# Interface mutations in a minibinder against a Spo0E family phosphatase

The target is the Spo0E family sporulation regulatory protein-aspartic acid phosphatase of the Bacillus cereus group.

Target sequence: MEMENLQKLIEEKKQELIKLVEKYGFTHKQVLYLSQDIDMLVNLYIIIKVNEITVHIGVVPHHYQANKTKYPLK

Starting binder, the first template: SNKERVAKVFLEFLEELIEAMEKNGIDPKIVKKLRKEFEENESIDPRDGLRTAIGIFRALALDNPELQKLVVEGITKVREAMEEE

The two are predicted to dock like this:
């Protein structure tokens, strides 16, 4: 799943949640369930972003000389 | 009285979140609605309000580290207030 597609999905869900809150208020079960869905998508987004940064920088969080050994090229 | 203390902590967090959203150019309307509903309907349990709003708080803070820190700290303070019975 691409980061841009996930960001768009989260934004769409936020807009849906806003509309549900306007209609039903924050205490309605549909609002709770959609909020929980959004929370799961945010968790996924954060995980993917952290992994993307780690791969891009080529740094493993060990302070020893691990800069060549884990990935095939650059 | 426990409800009142938790409600005070929750409302203070919402005020801080609204201010931070405005500083970051994020429309605070959804959080202002939550604040208004909570103030106008004192029968709402703050725990239910928090559970329902966590997803929106975290999505609003996406890619904004200062806002993320505020949201995490605010949720923590509310949970701690709920446990101090």
């Amino acid at each position: 799943m691409e980061m841009e597609n996930l960001q768009k999905l989260i934004e769409e869900k936020k807009q849906e949640l806003i509309k549900l809150v306007e209609k039903y208020g924050f205490t309605h079960k549909q609002v709770l369930y959609l909020s929980q869905d959004i929370d799961m998508l945010v968790n996924l987004y954060i995980i993917i972003k952290v992994n993307e940064i780690t791969v891009h920088i080529g740094v493993v969080p060990h302070h020893y000389q691990a800069n060549k050994t884990k990935y095939p090229l650059k | 009285s426990n409800k009142e203390r938790v409600a005070k902590v929750f409302l203070e967090f919402l005020e801080e979140l609204i201010e931070a959203m405005e500083k970051n150019g994020i429309d605070p309307k959804i959080v202002k609605k939550l604040r208004k509903e909570f103030e106008e309907n004192e029968s709402i349990d703050p725990r239910d309000g928090l559970r329902t709003a966590i997803g929106i708080f975290r999505a609003l803070a996406l890619d904004n580290p200062e806002l993320q820190k505020l949201v995490v700290e605010g949720i923590t303070k509310v949970r701690e207030a709920m446990e101090e019975e």

Every structure described here, and every gain, loss or absence of change, is a computed estimate rather than a measurement.

## Contacts around the target's F26 loop and Y45

The binder mutant I30M/E37P is less likely to bind than the template, by the model. In binder helix 2, I30 rests against target I18, V21 and F26, while E37 meets target G25 and hydrogen-bonds to the backbone of target F26. Proline cannot make that bond and may distort the helix, but the mutant has no reliable pose to show this.

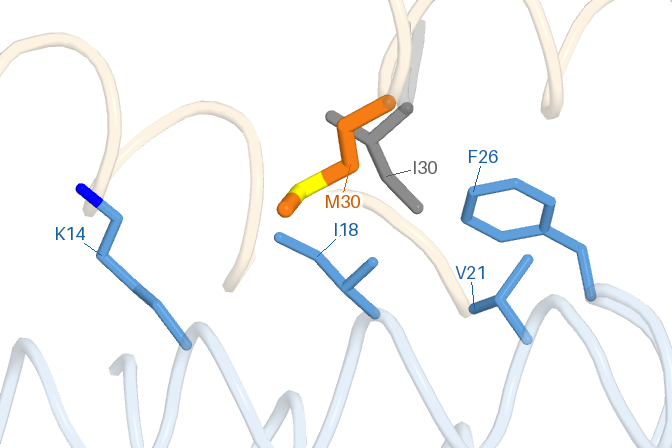
I30M, overlaid on the template's pose, with the old side chain gray, the new one orange and target K14, I18, V21 and F26 blue. The close-ups each come from a single predicted structure, whose polar contacts are dashed; some don't hold up in repeat predictions, and the text doesn't count them.

The calculation strongly disfavors I44Q/A53I. The template's loop residue I44 lies against target T27, and A53 in helix 3 only grazes target F26 and S35. The mutant cannot be placed with confidence, so a lost nonpolar contact and crowding at position 53 remain conjectures.

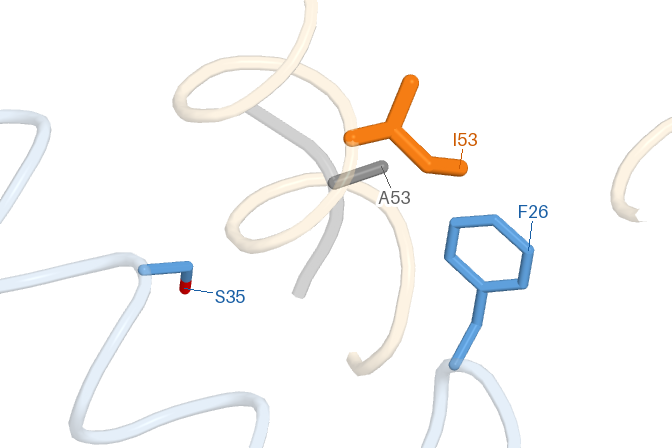
A53I beside target F26 and S35.

Pairing I30M with I44L is also disfavored by the calculation. Both positions stay hydrophobic, yet no dependable pose emerges. Side-chain shape may therefore matter where the two isoleucines meet target I18, V21, F26 and T27.

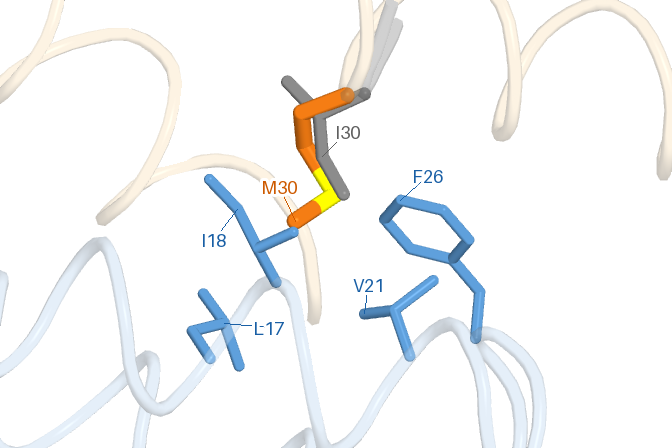
I30M among target L17, I18, V21 and F26.

By the model, A53T/D63Y is less likely to bind. T53 only brushes target S35. Y63 still lies against target Y45, but lacks the aspartate's hydrogen bond to it and the salt bridge to target K49. Binder L62 also leaves target I10, and any of these losses could contribute.

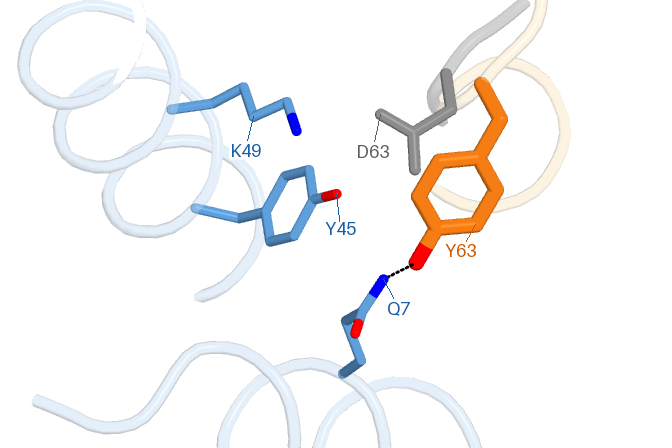
D63Y near target Q7, Y45 and K49.

E37Q/L62V is much less likely to bind, according to the model. Glutamine removes a charge beside target G25 and F26, and valine shortens the side chain that reaches target I10 and Y45. With the mutant's pose uncertain, the contacts cannot say which matters.

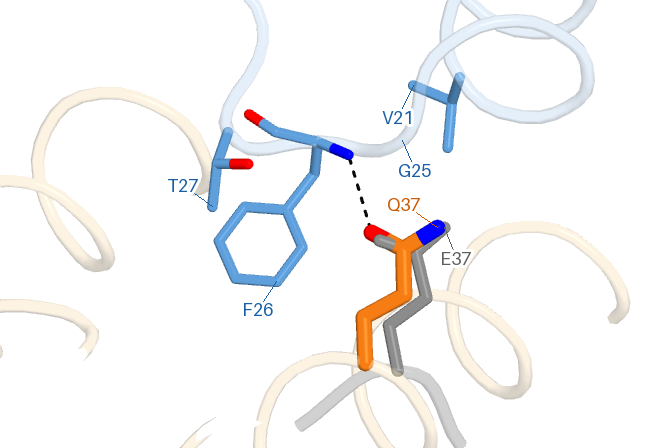
E37Q beside target V21, G25, F26 and T27.

The calculation is essentially indifferent to L62I/D63Q, so the starting template stays. I62 keeps target Y45 and trades target I10 for V42. Q63 gives up target Y45 and K49 but hydrogen-bonds to target K14. The new contacts plausibly offset the old.

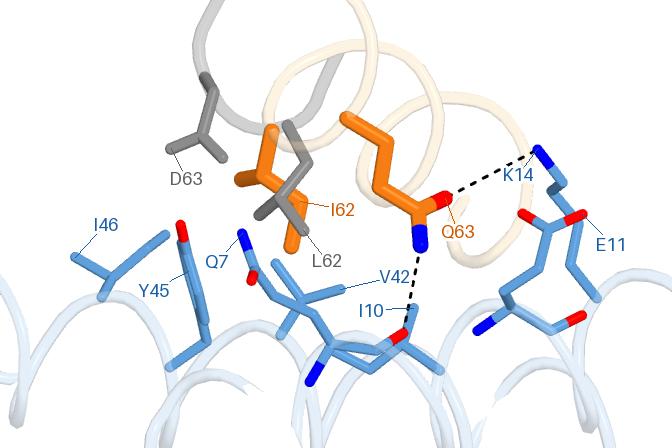
L62I and D63Q with target Q7, I10, E11, K14, V42, Y45 and I46.

## Binder helix 3 and the loop that follows it

I54K/I56L is favored by the calculation and becomes the template. Where I54 hardly reaches target S35 and D39, K54 lies against D39 and forms a salt bridge with it. L56 keeps target L17 and exchanges target K14 for F26. Elsewhere, binder L60 picks up target K14, and binder K33 leaves target E22. Charge pairing and a better hydrophobic fit may both help, but their effects are not separated.

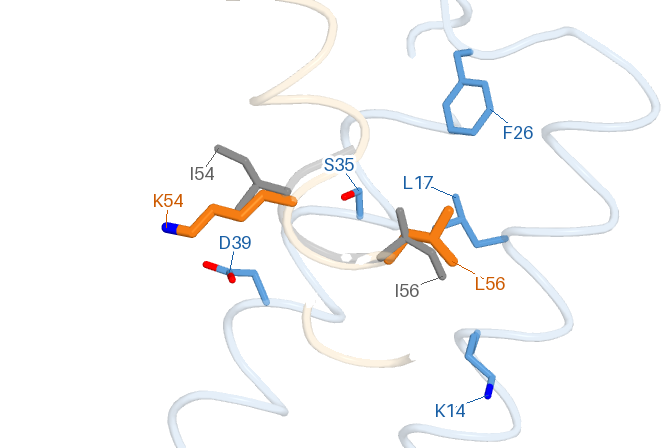
I54K and I56L with target K14, L17, F26, S35 and D39.

D63P is about as likely to bind as this template, by the model, and is not kept. Proline forfeits the hydrogen bonds that D63 now makes to target Q7 and Y45, and binder L62 loses target V42. These polar bonds appear dispensable.

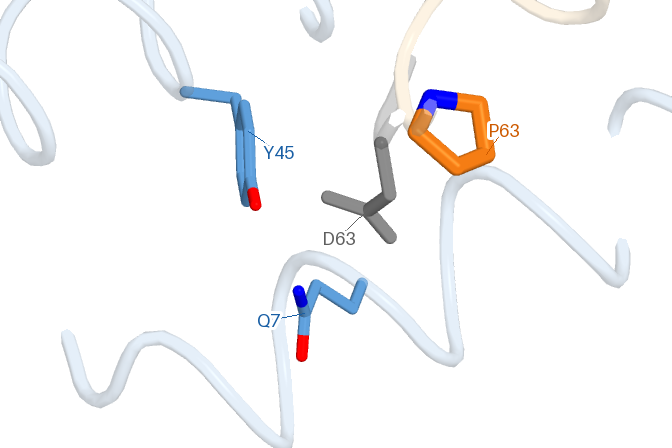
D63P near target Q7 and Y45.

The model finds D48K/R51I more likely to bind, and both mutations are carried forward. D48 has no lasting target contact, whereas K48 lies along target T27 and L32. I51 settles against target L32 and Q36, which arginine only skims. Binder T52 gains a hydrogen bond to the backbone of target F26, although binder I30 loses target V21 and F26. The benefit may come from covering target L32 with isoleucine and the nonpolar stem of lysine.

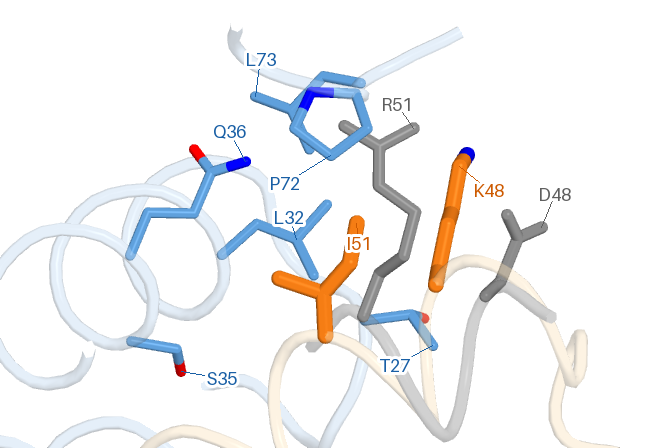
D48K and R51I with target T27, L32, S35, Q36, P72 and L73.

L56F/L62F is strongly disfavored by the calculation. F56 adds target K14 and I18 to its L17 contact, and F62 swaps target V42 for Q7. Meanwhile binder K48 loses target T27 and L32, and binder K33 loses target E22. The larger rings may shift the binder, gaining local contacts at the expense of distant ones.

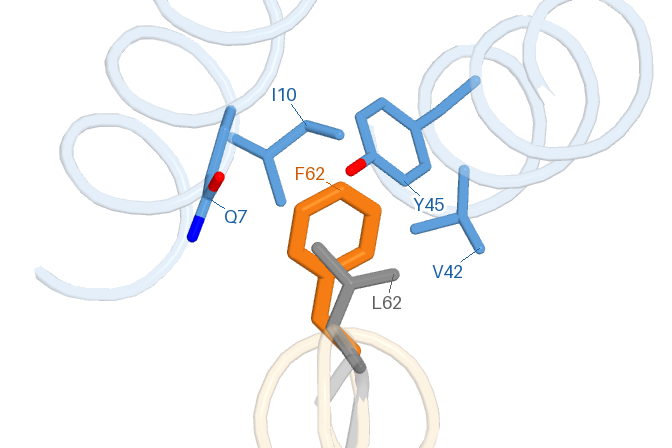
L62F among target Q7, I10, V42 and Y45.

The single mutation A59E makes binding much less likely, by the model. Glutamate keeps alanine's contact with target K14 and adds a salt bridge to it, but also approaches the like charge of target E11. Binder K48 and I51 both lose target L32. Repulsion and added bulk probably outweigh the new ion pair.

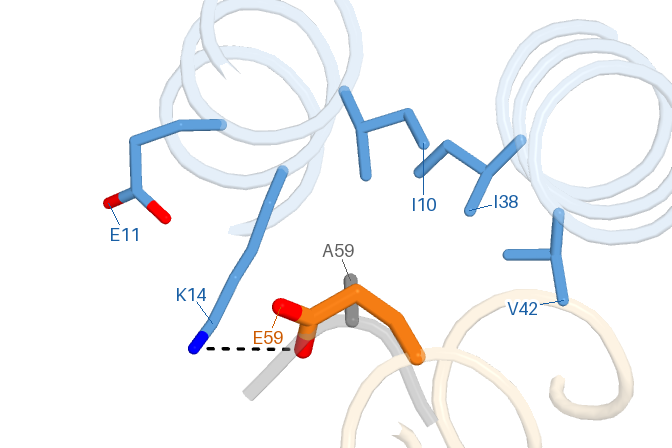
A59E among target I10, E11, K14, I38 and V42.

The calculation also weighs heavily against R58W. Arginine forms a salt bridge with target D39, rests on target V42 and hydrogen-bonds to target N43. Tryptophan keeps V42 and reaches target I46 but makes neither polar interaction, suggesting that extra nonpolar surface cannot replace them.

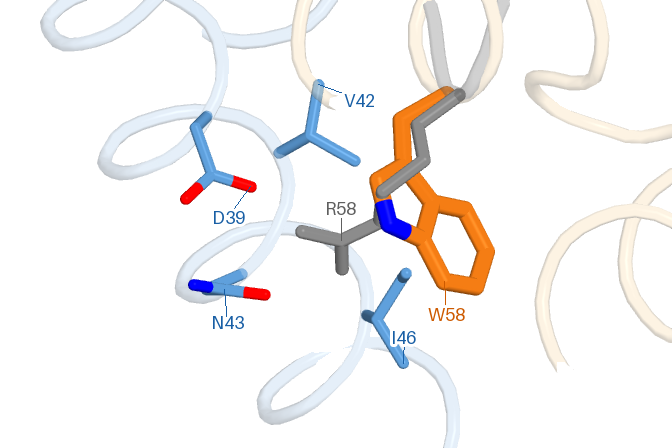
R58W facing target D39, V42, N43 and I46.

K48Q/R58H is far less likely to bind, by the model. The shorter H58 retains only target V42, Q48 lets go of target T27 and L32, and binder I51 loses target L32 and Q36. The outcome fits a need for arginine at position 58, though the mutation at 48 may share the cost.

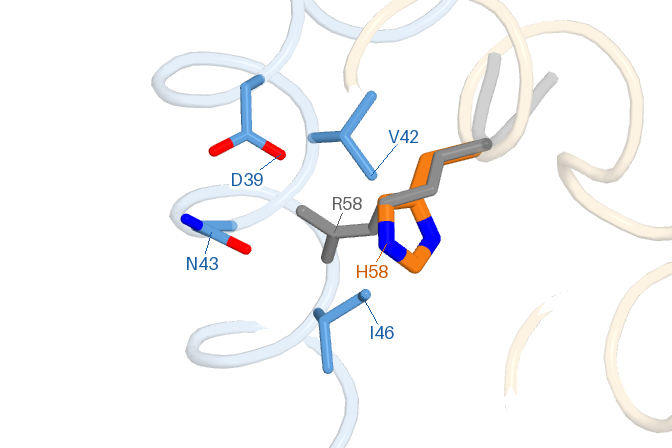
R58H facing target D39, V42, N43 and I46.

## Binder helices 2 and 3 and their connecting loop

E42P is favored by the calculation and joins the template. Neither glutamate nor proline at this binder loop position makes a persistent target contact, so the contacts do not explain the gain. Proline may stiffen the loop in a useful conformation.

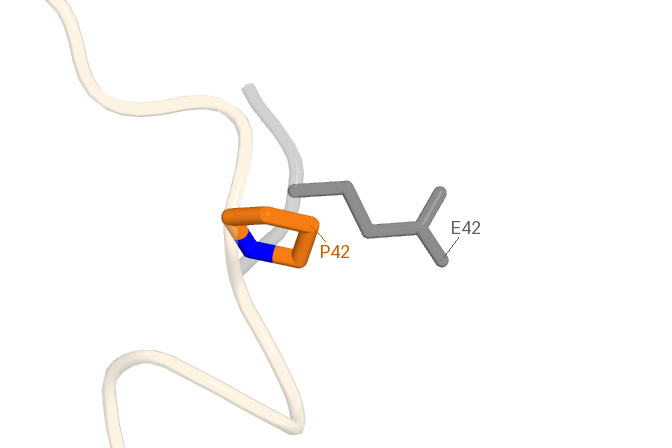
E42P in the binder loop, with no target residue near enough to draw.

I30M/L60I is much less likely to bind than the new template, by the model. M30 keeps target I18 but moves from target K14 to V21 and E22, and I60 retains little of leucine's contact with target K14. Binder K48 and I51 lose target L32 and Q36, respectively. A new salt bridge between binder K29 and target E22 apparently does not compensate.

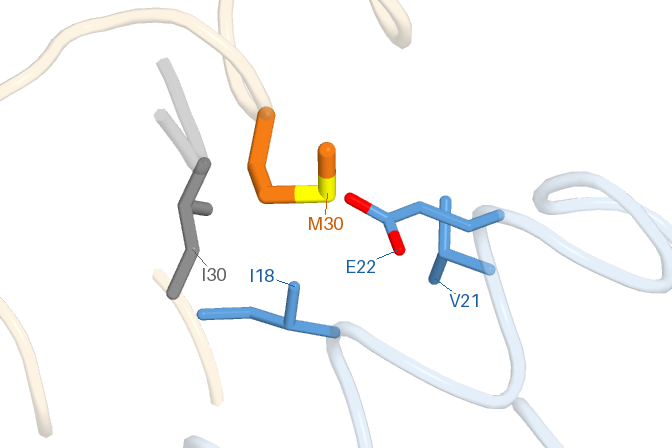
I30M near target I18, V21 and E22, with the template overlaid on the mutant's pose.

The calculation disfavors G49A. Glycine in helix 3 only grazes target T27, and alanine makes no stable target contact. Binder K48 and I51 lose target L32, although binder T52 gains it. Even a methyl group may alter how this end of the helix sits.

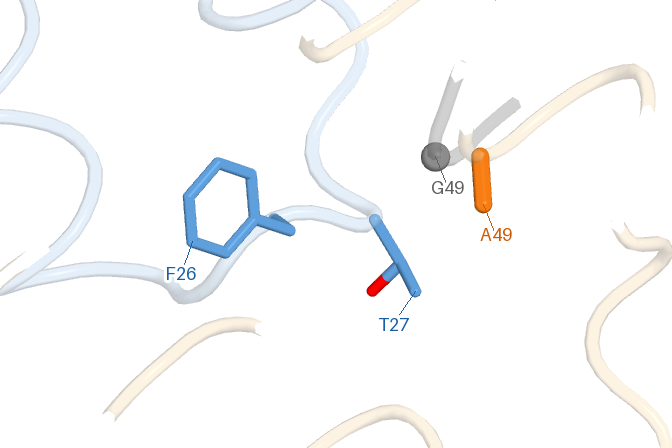
G49A near target F26 and T27.

With G49L/G55Y, binding is far less likely, by the model. L49 scarcely reaches target F26 and T27. Y55 presses against target S35, Q36 and D39, a surface that glycine touches only lightly. Binder K48, I51 and T52 lose packing against target L32, Q36 and F26, respectively, as if the added bulk displaces helix 3.

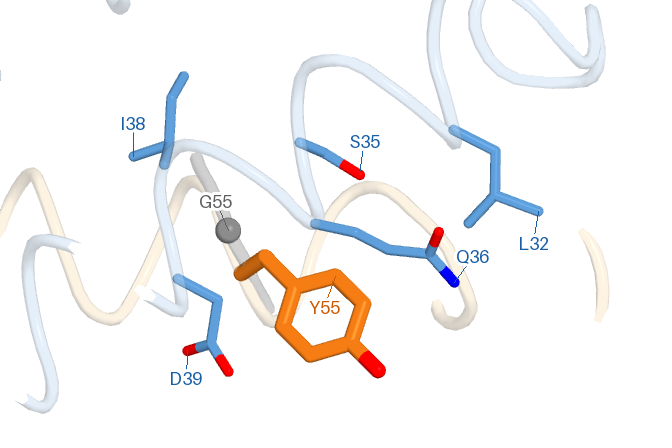
G55Y against target L32, S35, Q36, I38 and D39.

I30Y/L34V is strongly disfavored by the calculation. Y30 keeps target I18 but loses target K14, while the shorter V34 keeps target F26 but loses target I18. Binder K33 also parts from target E22. Helix 2 seems to fit this patch less well, though neither mutation is tested alone.

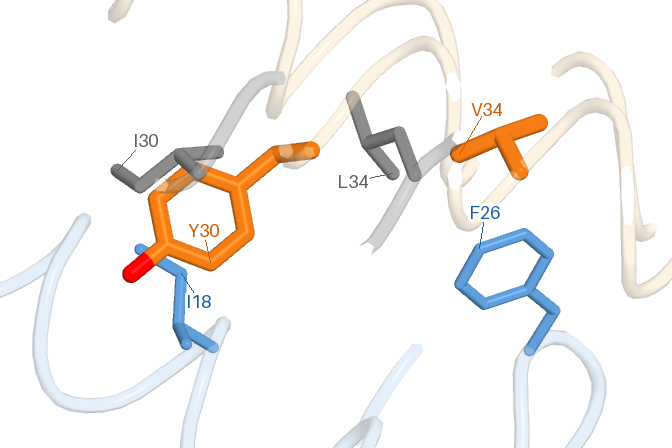
I30Y and L34V beside target I18 and F26, with the template overlaid on the mutant's pose.

## The whole interface

The best design carries E42P, D48K, R51I, I54K and I56L. By the model, it is far more likely to bind than the starting binder, and its interface is predicted with confidence.

Final sequence: SNKERVAKVFLEFLEELIEAMEKNGIDPKIVKKLRKEFEENPSIDPRKGLITAKGLFRALALDNPELQKLVVEGITKVREAMEEE

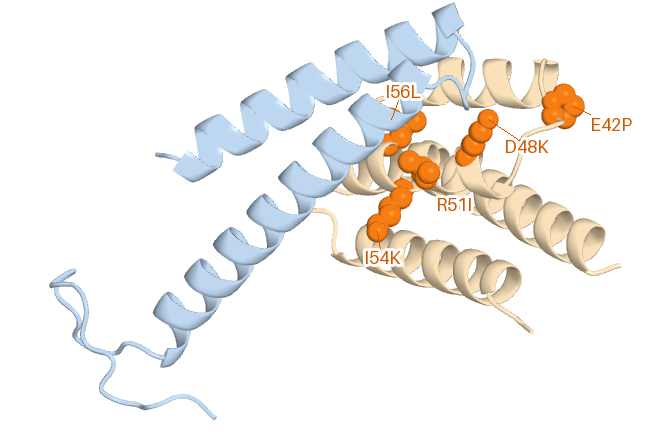
The final complex, with the target pale blue, the binder pale orange and the side chains that differ from the start as orange spheres.

The predictions favor a binder that covers the target's hydrophobic residues mainly with medium-sized aliphatic side chains. Binder I30 and L34 meet target I18, L56 meets target L17, and L62 meets target I10 and Y45. Binder L34, F38, I44 and T52 surround target F26, with T52 also hydrogen-bonding to its backbone. Binder K48 and I51, favored as a pair, cover target L32, and many disfavored mutants disturb that patch.

They also favor positive charge opposite target D39, supplied by binder K54 and R58, with the arginine also reaching target N43. Proline is preferred at binder position 42, away from the target, while position 63 can give up its polar contacts at little predicted cost.

The calculation argues against replacing binder R58 with an aromatic residue, placing glutamate at position 59 beside target E11, and enlarging binder G49. Less directly, because the evidence comes from double mutants, it disfavors methionine at binder position 30, valine at 34 or 62, and aromatic rings at 30, 55, 56 or 62.